Nanobody mutations against the cell shape protein CcmA

The target is the cell shape determination protein CcmA from the bacterial division WOR-3, possibly just one domain of it. The site lies toward its C-terminal end, where hydrophobic strand residues sit among polar and charged loops. All structures here are computed, and every verdict on binding comes from a prediction rather than a measurement.

Target sequence: MNKDDKIDSVIGKSTTIHGDVKVNGSIKVDGKVEGNVTSKESALIGKESTVKGNISCRSAVVGGKVQGNINAQDVIEFQSGAEMYGDVVCKGLIVEKGVFFEGNCRMSQETKESNK

Starting nanobody: QVQLVESGGGLVQPGGSLRLSCAASGFTLSDAFSSWVRQAPGEGFEWVSSISRDGNTADGDSAKGRFTTSRDDAKNTLYLQMSNLQPEDTGVYYCATVIFGSGGLGGPSWGQGTQVTVSS

Backbone model:
């Protein structure tokens, strides 16, 4: 069964984490994380949440504040009201109106095998 | 003043082809990260393809093998060449650019869109 749309972990609104978070599935952050967030699937950053650190994921939906870099394998979506301070790496980028973004975007590259 | 104008949409039969254009003014496209995004009626936005400042492209799953994104720097215009169109490709197609690196407001410039309808 496909589990990549199912949220495996939720960091609640009143929670602050100092340290790195690693989830094999998708994660919803509604609180604060001061450290890196790594998800093998989706990272959902809620409207009232803050992440101070880097995010690595397959895809991200950002409604809150991120201070650091986001490295996504596929798509990043920034929803209205989001604030991004840092660089992003992705294949696709969706940015709604009303998003504050200060940083650069670079396209993720497919790693080639040595057999040319 | 930044402006993006999409054109080239229309009504086509399944299996048909269209070339969409996005003419940019007020900035240089090779300084921006540009995307084609579409929206079907009643749906959210779907990423179609992107082209980086350096000219590298990436395609979404729905576009792979059928659509080609390119940029003509001399005309400051993005293109989306669509082939083998199917009814599922129906929607409004937008070109969106993000110019990063300056302080203050980021955020997209979006065109008004061009309608693509695939119907027998």
């Amino acid at each position: 069964m496909n589990k990549d749309d199912k949220i495996d972990s939720v960091i609640g609104k009143s929670t602050t984490i100092h340290g790195d978070v690693k989830v094999n599935g998708s994660i919803k952050v509604d609180g604060k994380v001061e450290g890196n967030v790594t998800s093998k699937e989706s990272a959902l950053i809620g409207k009232e949440s803050t992440v101070k650190g880097n995010i690595s994921c397959r895809s991200a939906v950002v409604g809150g504040k991120v201070q650091g870099n986001i490295n996504a394998q596929d798509v990043i979506e920034f929803q209205s009201g989001a604030e991004m301070y840092g660089d992003v790496v992705c294949k696709g980028l969706i940015v709604e109106k009303g998003v504050f973004f200060e940083g650069n975007c670079r396209m993720s590259q497919e790693t080639k095998e040595s057999n040319k | 003043q930044v402006q993006l104008v999409e054109s080239g949409g229309g009504l086509v039969q399944p299996g048909g082809s269209l070339r969409l254009s996005c003419a940019a003014s007020g900035f240089t496209l090779s300084d921006a990260f540009s995307s084609w995004v579409r929206q079907a009626p009643g749906e959210g936005f779907e990423w179609v393809s992107s082209i980086s400042r350096d000219g590298n492209t990436a395609d979404g799953d729905s576009a792979k093998g059928r659509f080609t994104t390119s940029r003509d720097d001399a005309k400051n215009t993005l293109y989306l060449q669509m082939s083998n169109l199917q009814p599922e490709d129906t929607g409004v197609y937008y070109c969106a650019t993000v110019i990063f690196g300056s302080g203050g407001l980021g955020g997209p410039s979006w065109g008004q869109g061009t309608q693509v309808t695939v119907s027998s």

Numbering is sequential along each chain, with no antibody scheme applied. Mutations are always in the binder, and each variant is built on the current lead and compared with it.

In the starting model, binder Phe33 rests on target Leu93, Cys105 and Met107, and binder Trp47 on target Val75, Lys91 and Gly92. Framework Trp110 hydrogen-bonds to the backbone of target Val95.

1. S50G/F100M/P108W is probably a far worse binder. In the lead, CDR2 Ser50 hydrogen-bonds to the target's Lys91 backbone, CDR3 Phe100 lies against target Asn104 and Cys105, and CDR3 Pro108 touches target Val95. The variant has no reliable pose. Tryptophan may be too bulky at 108, but the three effects can't be separated.

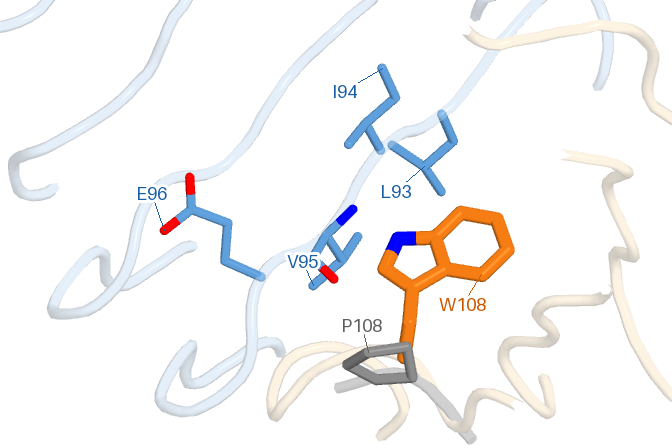
P108W on the earlier design's pose near target Leu93 to Glu96, with the old side chain gray, the new one orange and target residues blue. Dashes in these pictures mark polar contacts in a single prediction; only those that persist from model to model count as bonds in the text.

2. Under G101L, predicted binding is about the same. CDR3 Gly101 only grazes target Gly103, and leucine makes no lasting contact, so the added hydrophobic surface seems to go unused. The lead stays.

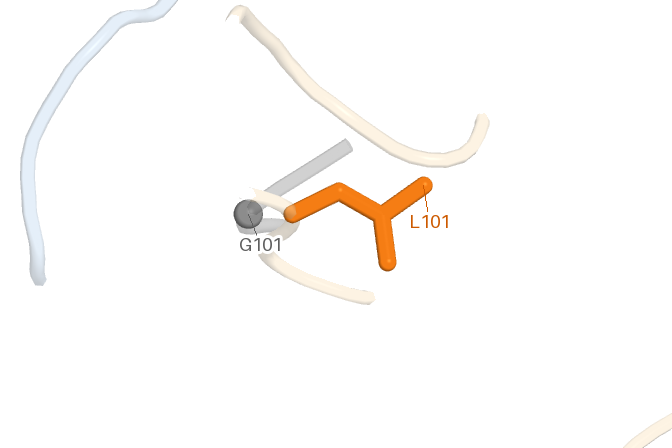
G101L, with the old binder laid onto the new pose and no target residue close enough to draw.

3. F100V is predicted to be about as effective a binder as the lead. Valine keeps the contact with target Asn104 but loses Cys105, while binder Phe33 picks up target Arg106. The ring looks dispensable at this stage, but the mutation isn't kept.

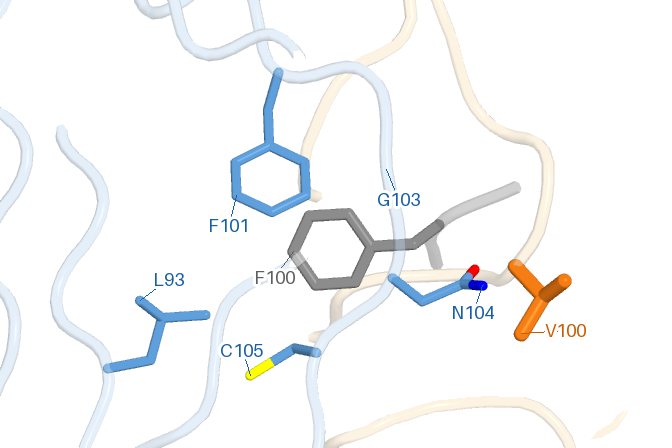
F100V beside target Leu93, Phe101, Asn104 and Cys105.

4. For S35M/S50E/N56H, computed binding is judged much worse. CDR1 Ser35 sits just at the edge of target Leu93, Ser50 bonds to the target's Lys91 backbone, and CDR2 Asn56 brushes target Met107 and Gln109. No dependable pose remains. Longer side chains replacing both serines could crowd the target strand.

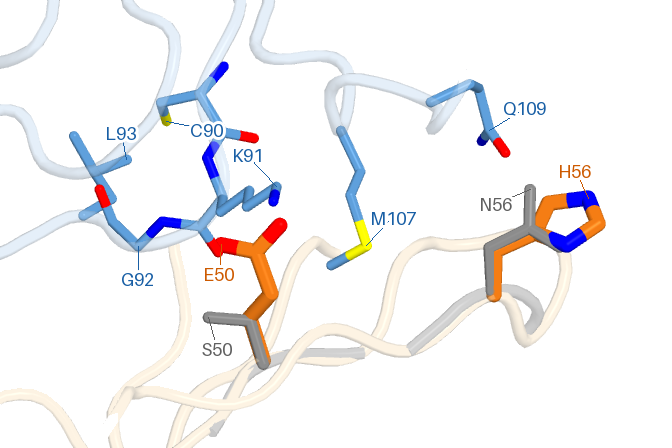
S50E and N56H on the earlier design's pose, near target Lys91, Met107 and Gln109.

5. Modeled alone, S35A appears to impair binding severely. The model can no longer place the binder with confidence, which the serine's faint contact with target Leu93 doesn't explain. Since alanine is just serine without its hydroxyl, I'd infer that the hydroxyl matters.

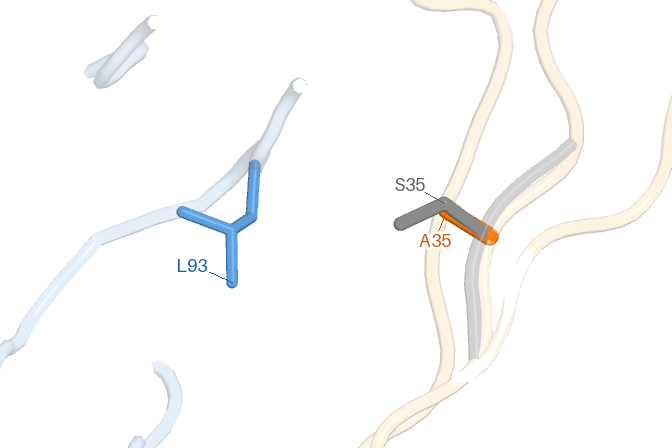
S35A on the earlier design's pose, next to target Leu93.

6. S35V probably binds far worse, again without a trustworthy pose. A greasier side chain might seem a natural neighbor for target Leu93, but methionine, alanine and valine have now all accompanied large drops. That suggests the position needs something small and polar.

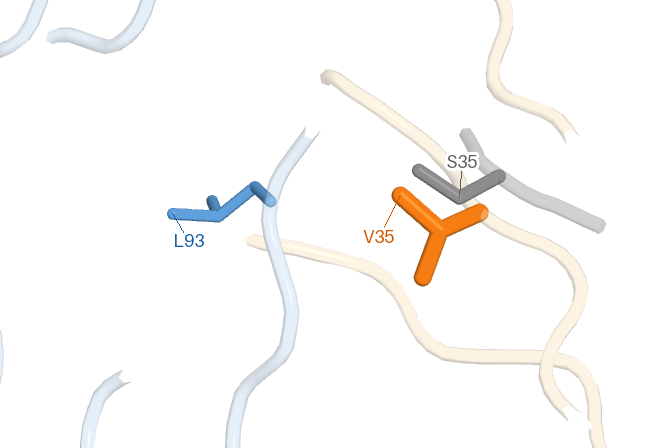
S35V next to target Leu93.

7. With L105F, predicted binding is better. CDR3 Leu105 lies against the target's Phe100, whereas the new phenylalanine meets the target's Phe101, and binder Phe33 gains target Lys91. Contact with Phe101, here ring against ring, plausibly helps seat the loop. This becomes the current lead.

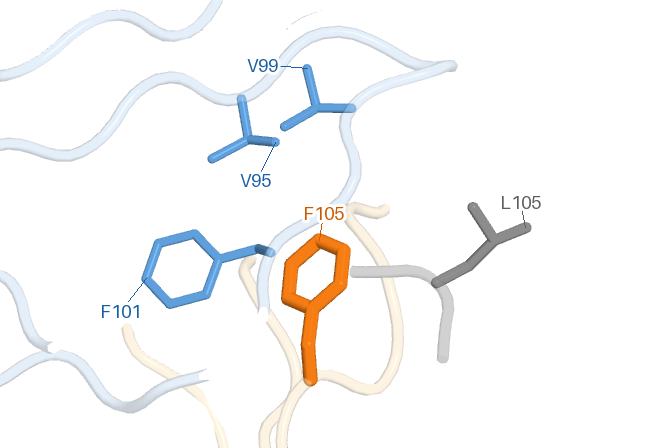
L105F near target Val95, Val99 and Phe101, with the old binder laid onto the new pose.

8. A58Y/F105L/P108D is expected to be a much weaker binder. In the lead, CDR2 Ala58 fits against target Lys91 and Met107, Phe105 against target Phe101, and Pro108 against target Val95. The variant finds no convincing pose. Tyrosine may crowd its neighbors, and aspartate puts a charge beside a hydrophobic residue, though neither is tested alone.

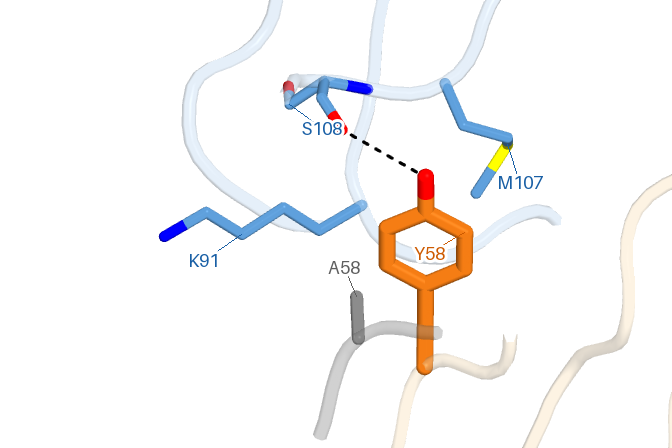
A58Y beside target Lys91, Met107 and Ser108.

9. The predicted binding of F33I/S52N/F105V is judged far worse. CDR1 Phe33 covers target Lys91, Gly92, Leu93, Cys105 and Met107, CDR2 Ser52 touches target Met107, and Phe105 meets target Phe101. The pose becomes uncertain, perhaps because shorter, branched side chains can't cover what the two rings do.

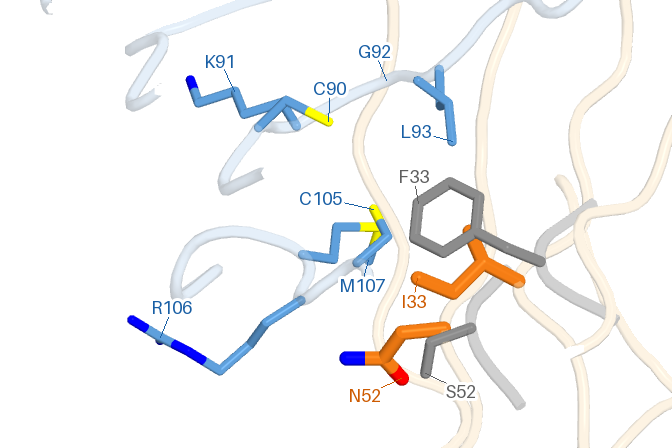
F33I and S52N near target Lys91, Leu93, Cys105 and Met107.

10. In the model, S52K appears to weaken binding sharply. Ser52 sits against target Met107, and with lysine there is no reliable pose. Target Glu110 is nearby, but an opposite charge may be no help if the spot only has room for a small side chain.

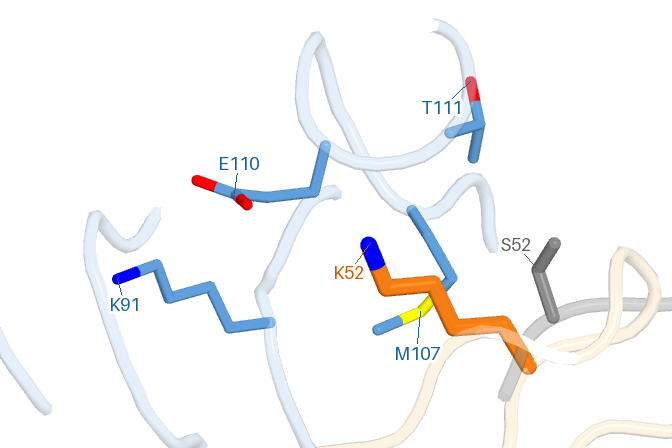
S52K among target Lys91, Met107, Glu110 and Thr111.

11. N56I/V98W/F105L is probably a better binder. Asn56 only skims target Met107, while isoleucine settles on it and on Gln109. In CDR3, Trp98 keeps valine's contacts with target Leu93 and Val95 and adds Ile94, which binder Trp47 now reaches too. Leu105 touches target Val95 and Phe101 and forms a backbone-to-backbone hydrogen bond with Phe101, so a ring isn't required there. Binder Phe33 lets go of target Lys91 and Gly92. Fuller coverage of the hydrophobic strand is a reasonable explanation, and all three mutations carry forward together.

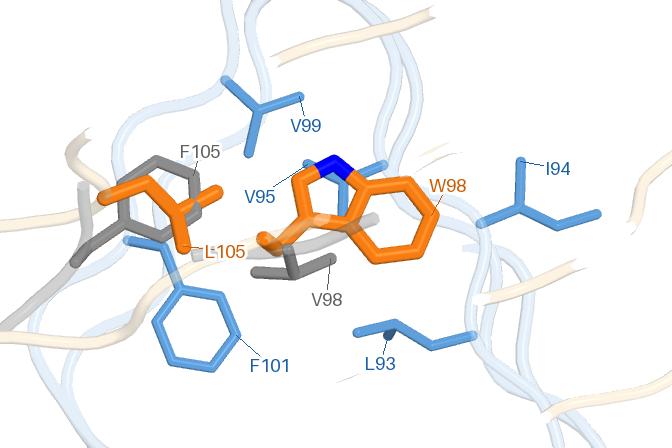
V98W and F105L against target Leu93, Ile94, Val95 and Phe101.

12. Under G101N, computed binding is much worse. Glycine lightly touches target Gly103, asparagine holds no contact, and binder Leu105 no longer rests on target Phe101. The loop may have shifted. Leucine was tolerated here in an earlier lead, so this isn't a simple requirement for glycine.

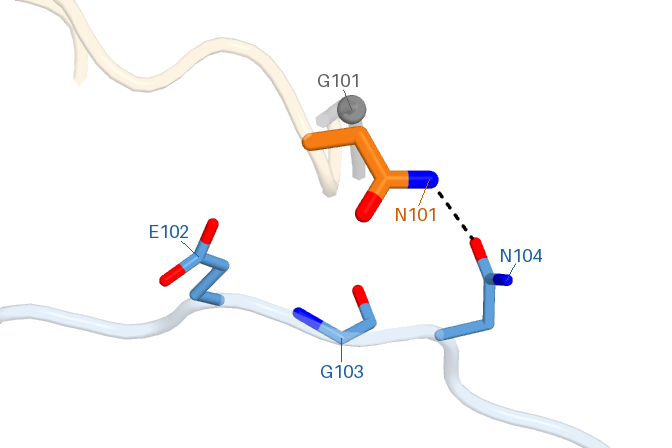
G101N near target Glu102, Gly103 and Asn104.

13. S50G/G106S/P108N is predicted to bind more strongly than the lead. Gly50 gives up serine's hydrogen bond to the target's Lys91 backbone, but CDR2 Asp59 gains a backbone hydrogen bond to that residue. Position 106 in CDR3 makes no steady contact before or after. Pro108 has lost its hold by this stage, and asparagine bonds to the target's Glu96 backbone, while Trp98 adds a bond to the target's Val95 backbone. These bonds may outweigh the packing lost by binder Phe33 on target Leu93, and by binder Ser52 and Ala58 on target Met107. No mutation can be credited alone, and the trio becomes the current lead.

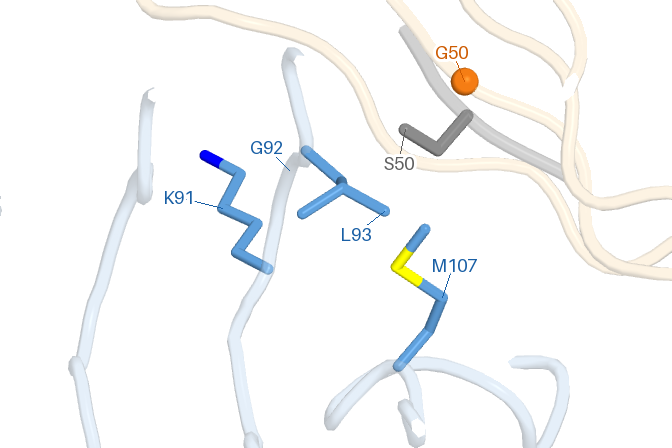
S50G beside target Lys91, Gly92, Leu93 and Met107.

14. For F33Y/G104E/L105R, predicted binding is judged far worse. Tyr33 keeps target Met107 but drops Cys105. CDR3 Gly104 had skimmed target Phe101 to Gly103, and glutamate makes no steady contact. Arg105 loses both the packing and the hydrogen bond with target Phe101. Binder Trp98 shifts toward Phe101, giving up target Leu93, Ile94 and its Val95 bond, while binder Asn108 picks up Val95. Two new charges beside a hydrophobic patch are a likely cause.

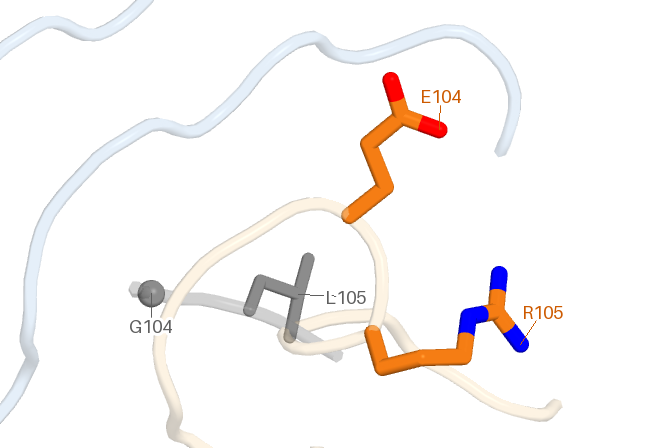
L105R and G104E, with the old binder laid onto the new pose and no target residue close enough to draw.

15. As modeled, F33W/G103T/L105V appears to impair binding. Trp33 keeps target Cys105 and Met107 and adds Cys90, Gly92, Leu93 and Arg106. CDR3 Thr103 loses glycine's light touch on target Phe101 to Gly103. Val105 retains the backbone bond to target Phe101 but stops packing against it, possibly because it is too short. Wider contact at 33 doesn't guarantee a better prediction.

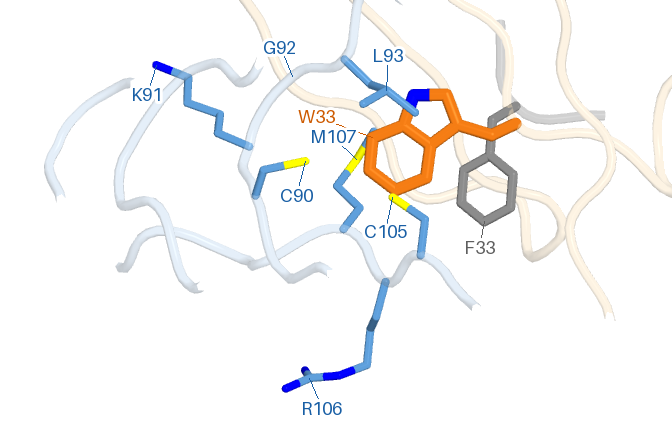
F33W among target Cys90 to Leu93 and Cys105 to Met107.

16. S35A/D59H/F100N is probably far worse at binding. In this lead, Ser35 hydrogen-bonds to the target's Leu93 backbone, Asp59 bonds to target Lys91, and Phe100 nestles among target Leu93, Phe101 and Cys105. No credible pose survives. S35A was already damaging alone, and asparagine looks poorly suited to those nonpolar neighbors.

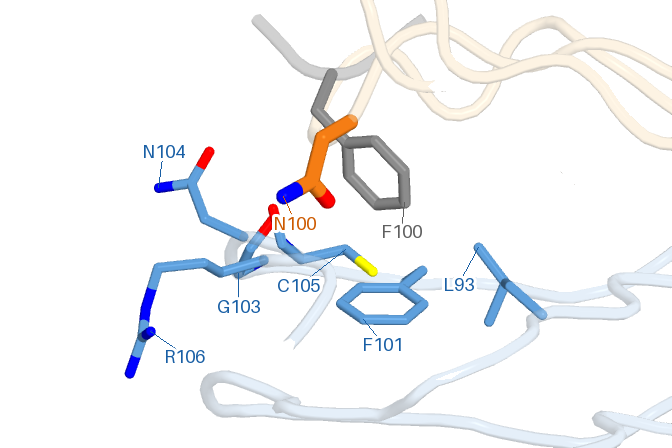
F100N on the earlier design's pose, near target Leu93, Phe101 and Cys105.

17. With S52K/D54N/G55T, expected binding is much worse. All three lie in CDR2, where Ser52 now rests on target Glu110, Asp54 just reaches it, and Gly55 has no regular partner. The binder can't be placed reliably. This echoes S52K alone, although the other two mutations may contribute.

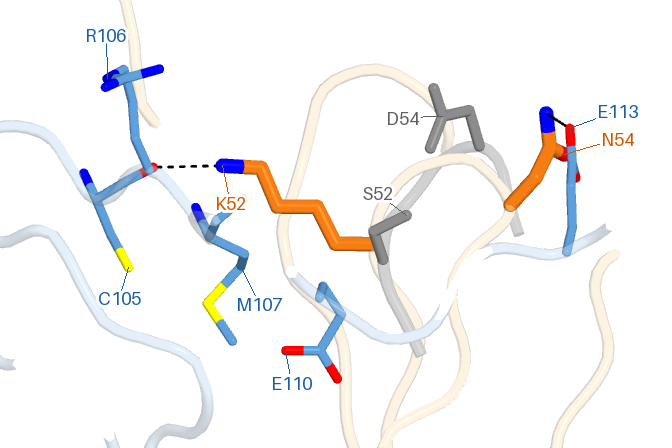
S52K and D54N near target Arg106, Met107, Glu110 and Glu113.

18. W98M is predicted to bind about as well as the lead. Methionine still covers target Leu93 and Val95 but loses Ile94 and the Val95 backbone bond. Binder Asn108 gains a bond and packing at Val95, which may compensate. Binder Phe33 trades target Cys105 for Glu110, and binder Ser35 loses its Leu93 bond, so that bond alone can't explain the sensitivity at 35. Tryptophan stays.

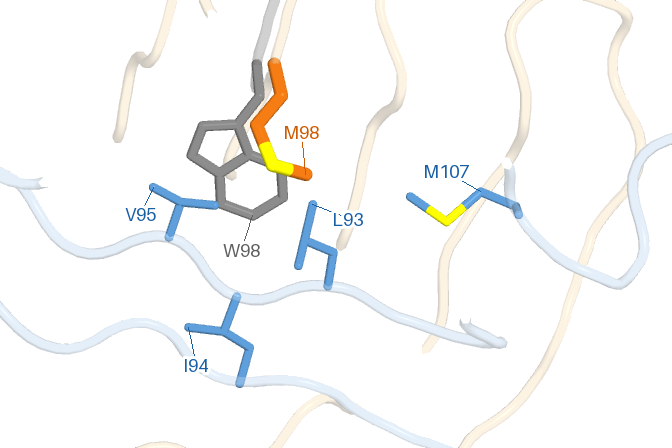
W98M against target Leu93, Ile94, Val95 and Met107.

The best design is variant 13, which carries S50G/N56I/V98W/G106S/P108N, with position 105 back at leucine. It has a confidently modeled interface and is predicted to bind far better than the starting nanobody.

Final sequence: QVQLVESGGGLVQPGGSLRLSCAASGFTLSDAFSSWVRQAPGEGFEWVSGISRDGITADGDSAKGRFTTSRDDAKNTLYLQMSNLQPEDTGVYYCATWIFGSGGLSGNSWGQGTQVTVSS

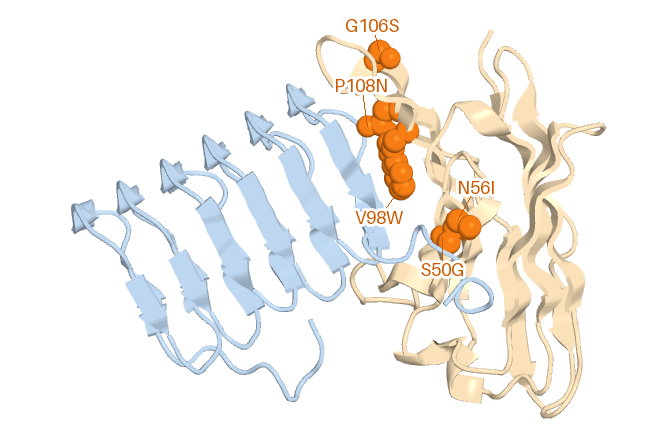
The final complex, with the target pale blue, the binder pale orange and side chains that differ from the start as orange spheres.

The predictions favor a binder that covers the target's Leu93 to Val95 strand with hydrophobic side chains. Binder position 98 takes tryptophan or methionine, alongside framework Val37, Trp47 and Trp110. Binder Phe33 covers target Cys105 and Met107, and Phe100 and Leu105 meet target Phe101. Position 100 tolerated valine early on, while 105 does best with leucine or phenylalanine. Binder Ile56 lies on target Gln109 and Glu110.

They also favor hydrogen bonds along the target's backbone: binder Ser35 to Leu93, Trp98 and Trp110 to Val95, Asn108 to Glu96, and Leu105 to Phe101, plus the backbone bond from Asp59 to Lys91. Keep serine at 35 and 52, and avoid nonpolar replacements at 35, lysine at 52 and asparagine at 101. Charges at 104 and 105, valine at 105, and replacements for Phe33 or Ala58 also look unfavorable, though that evidence comes only from combined mutations.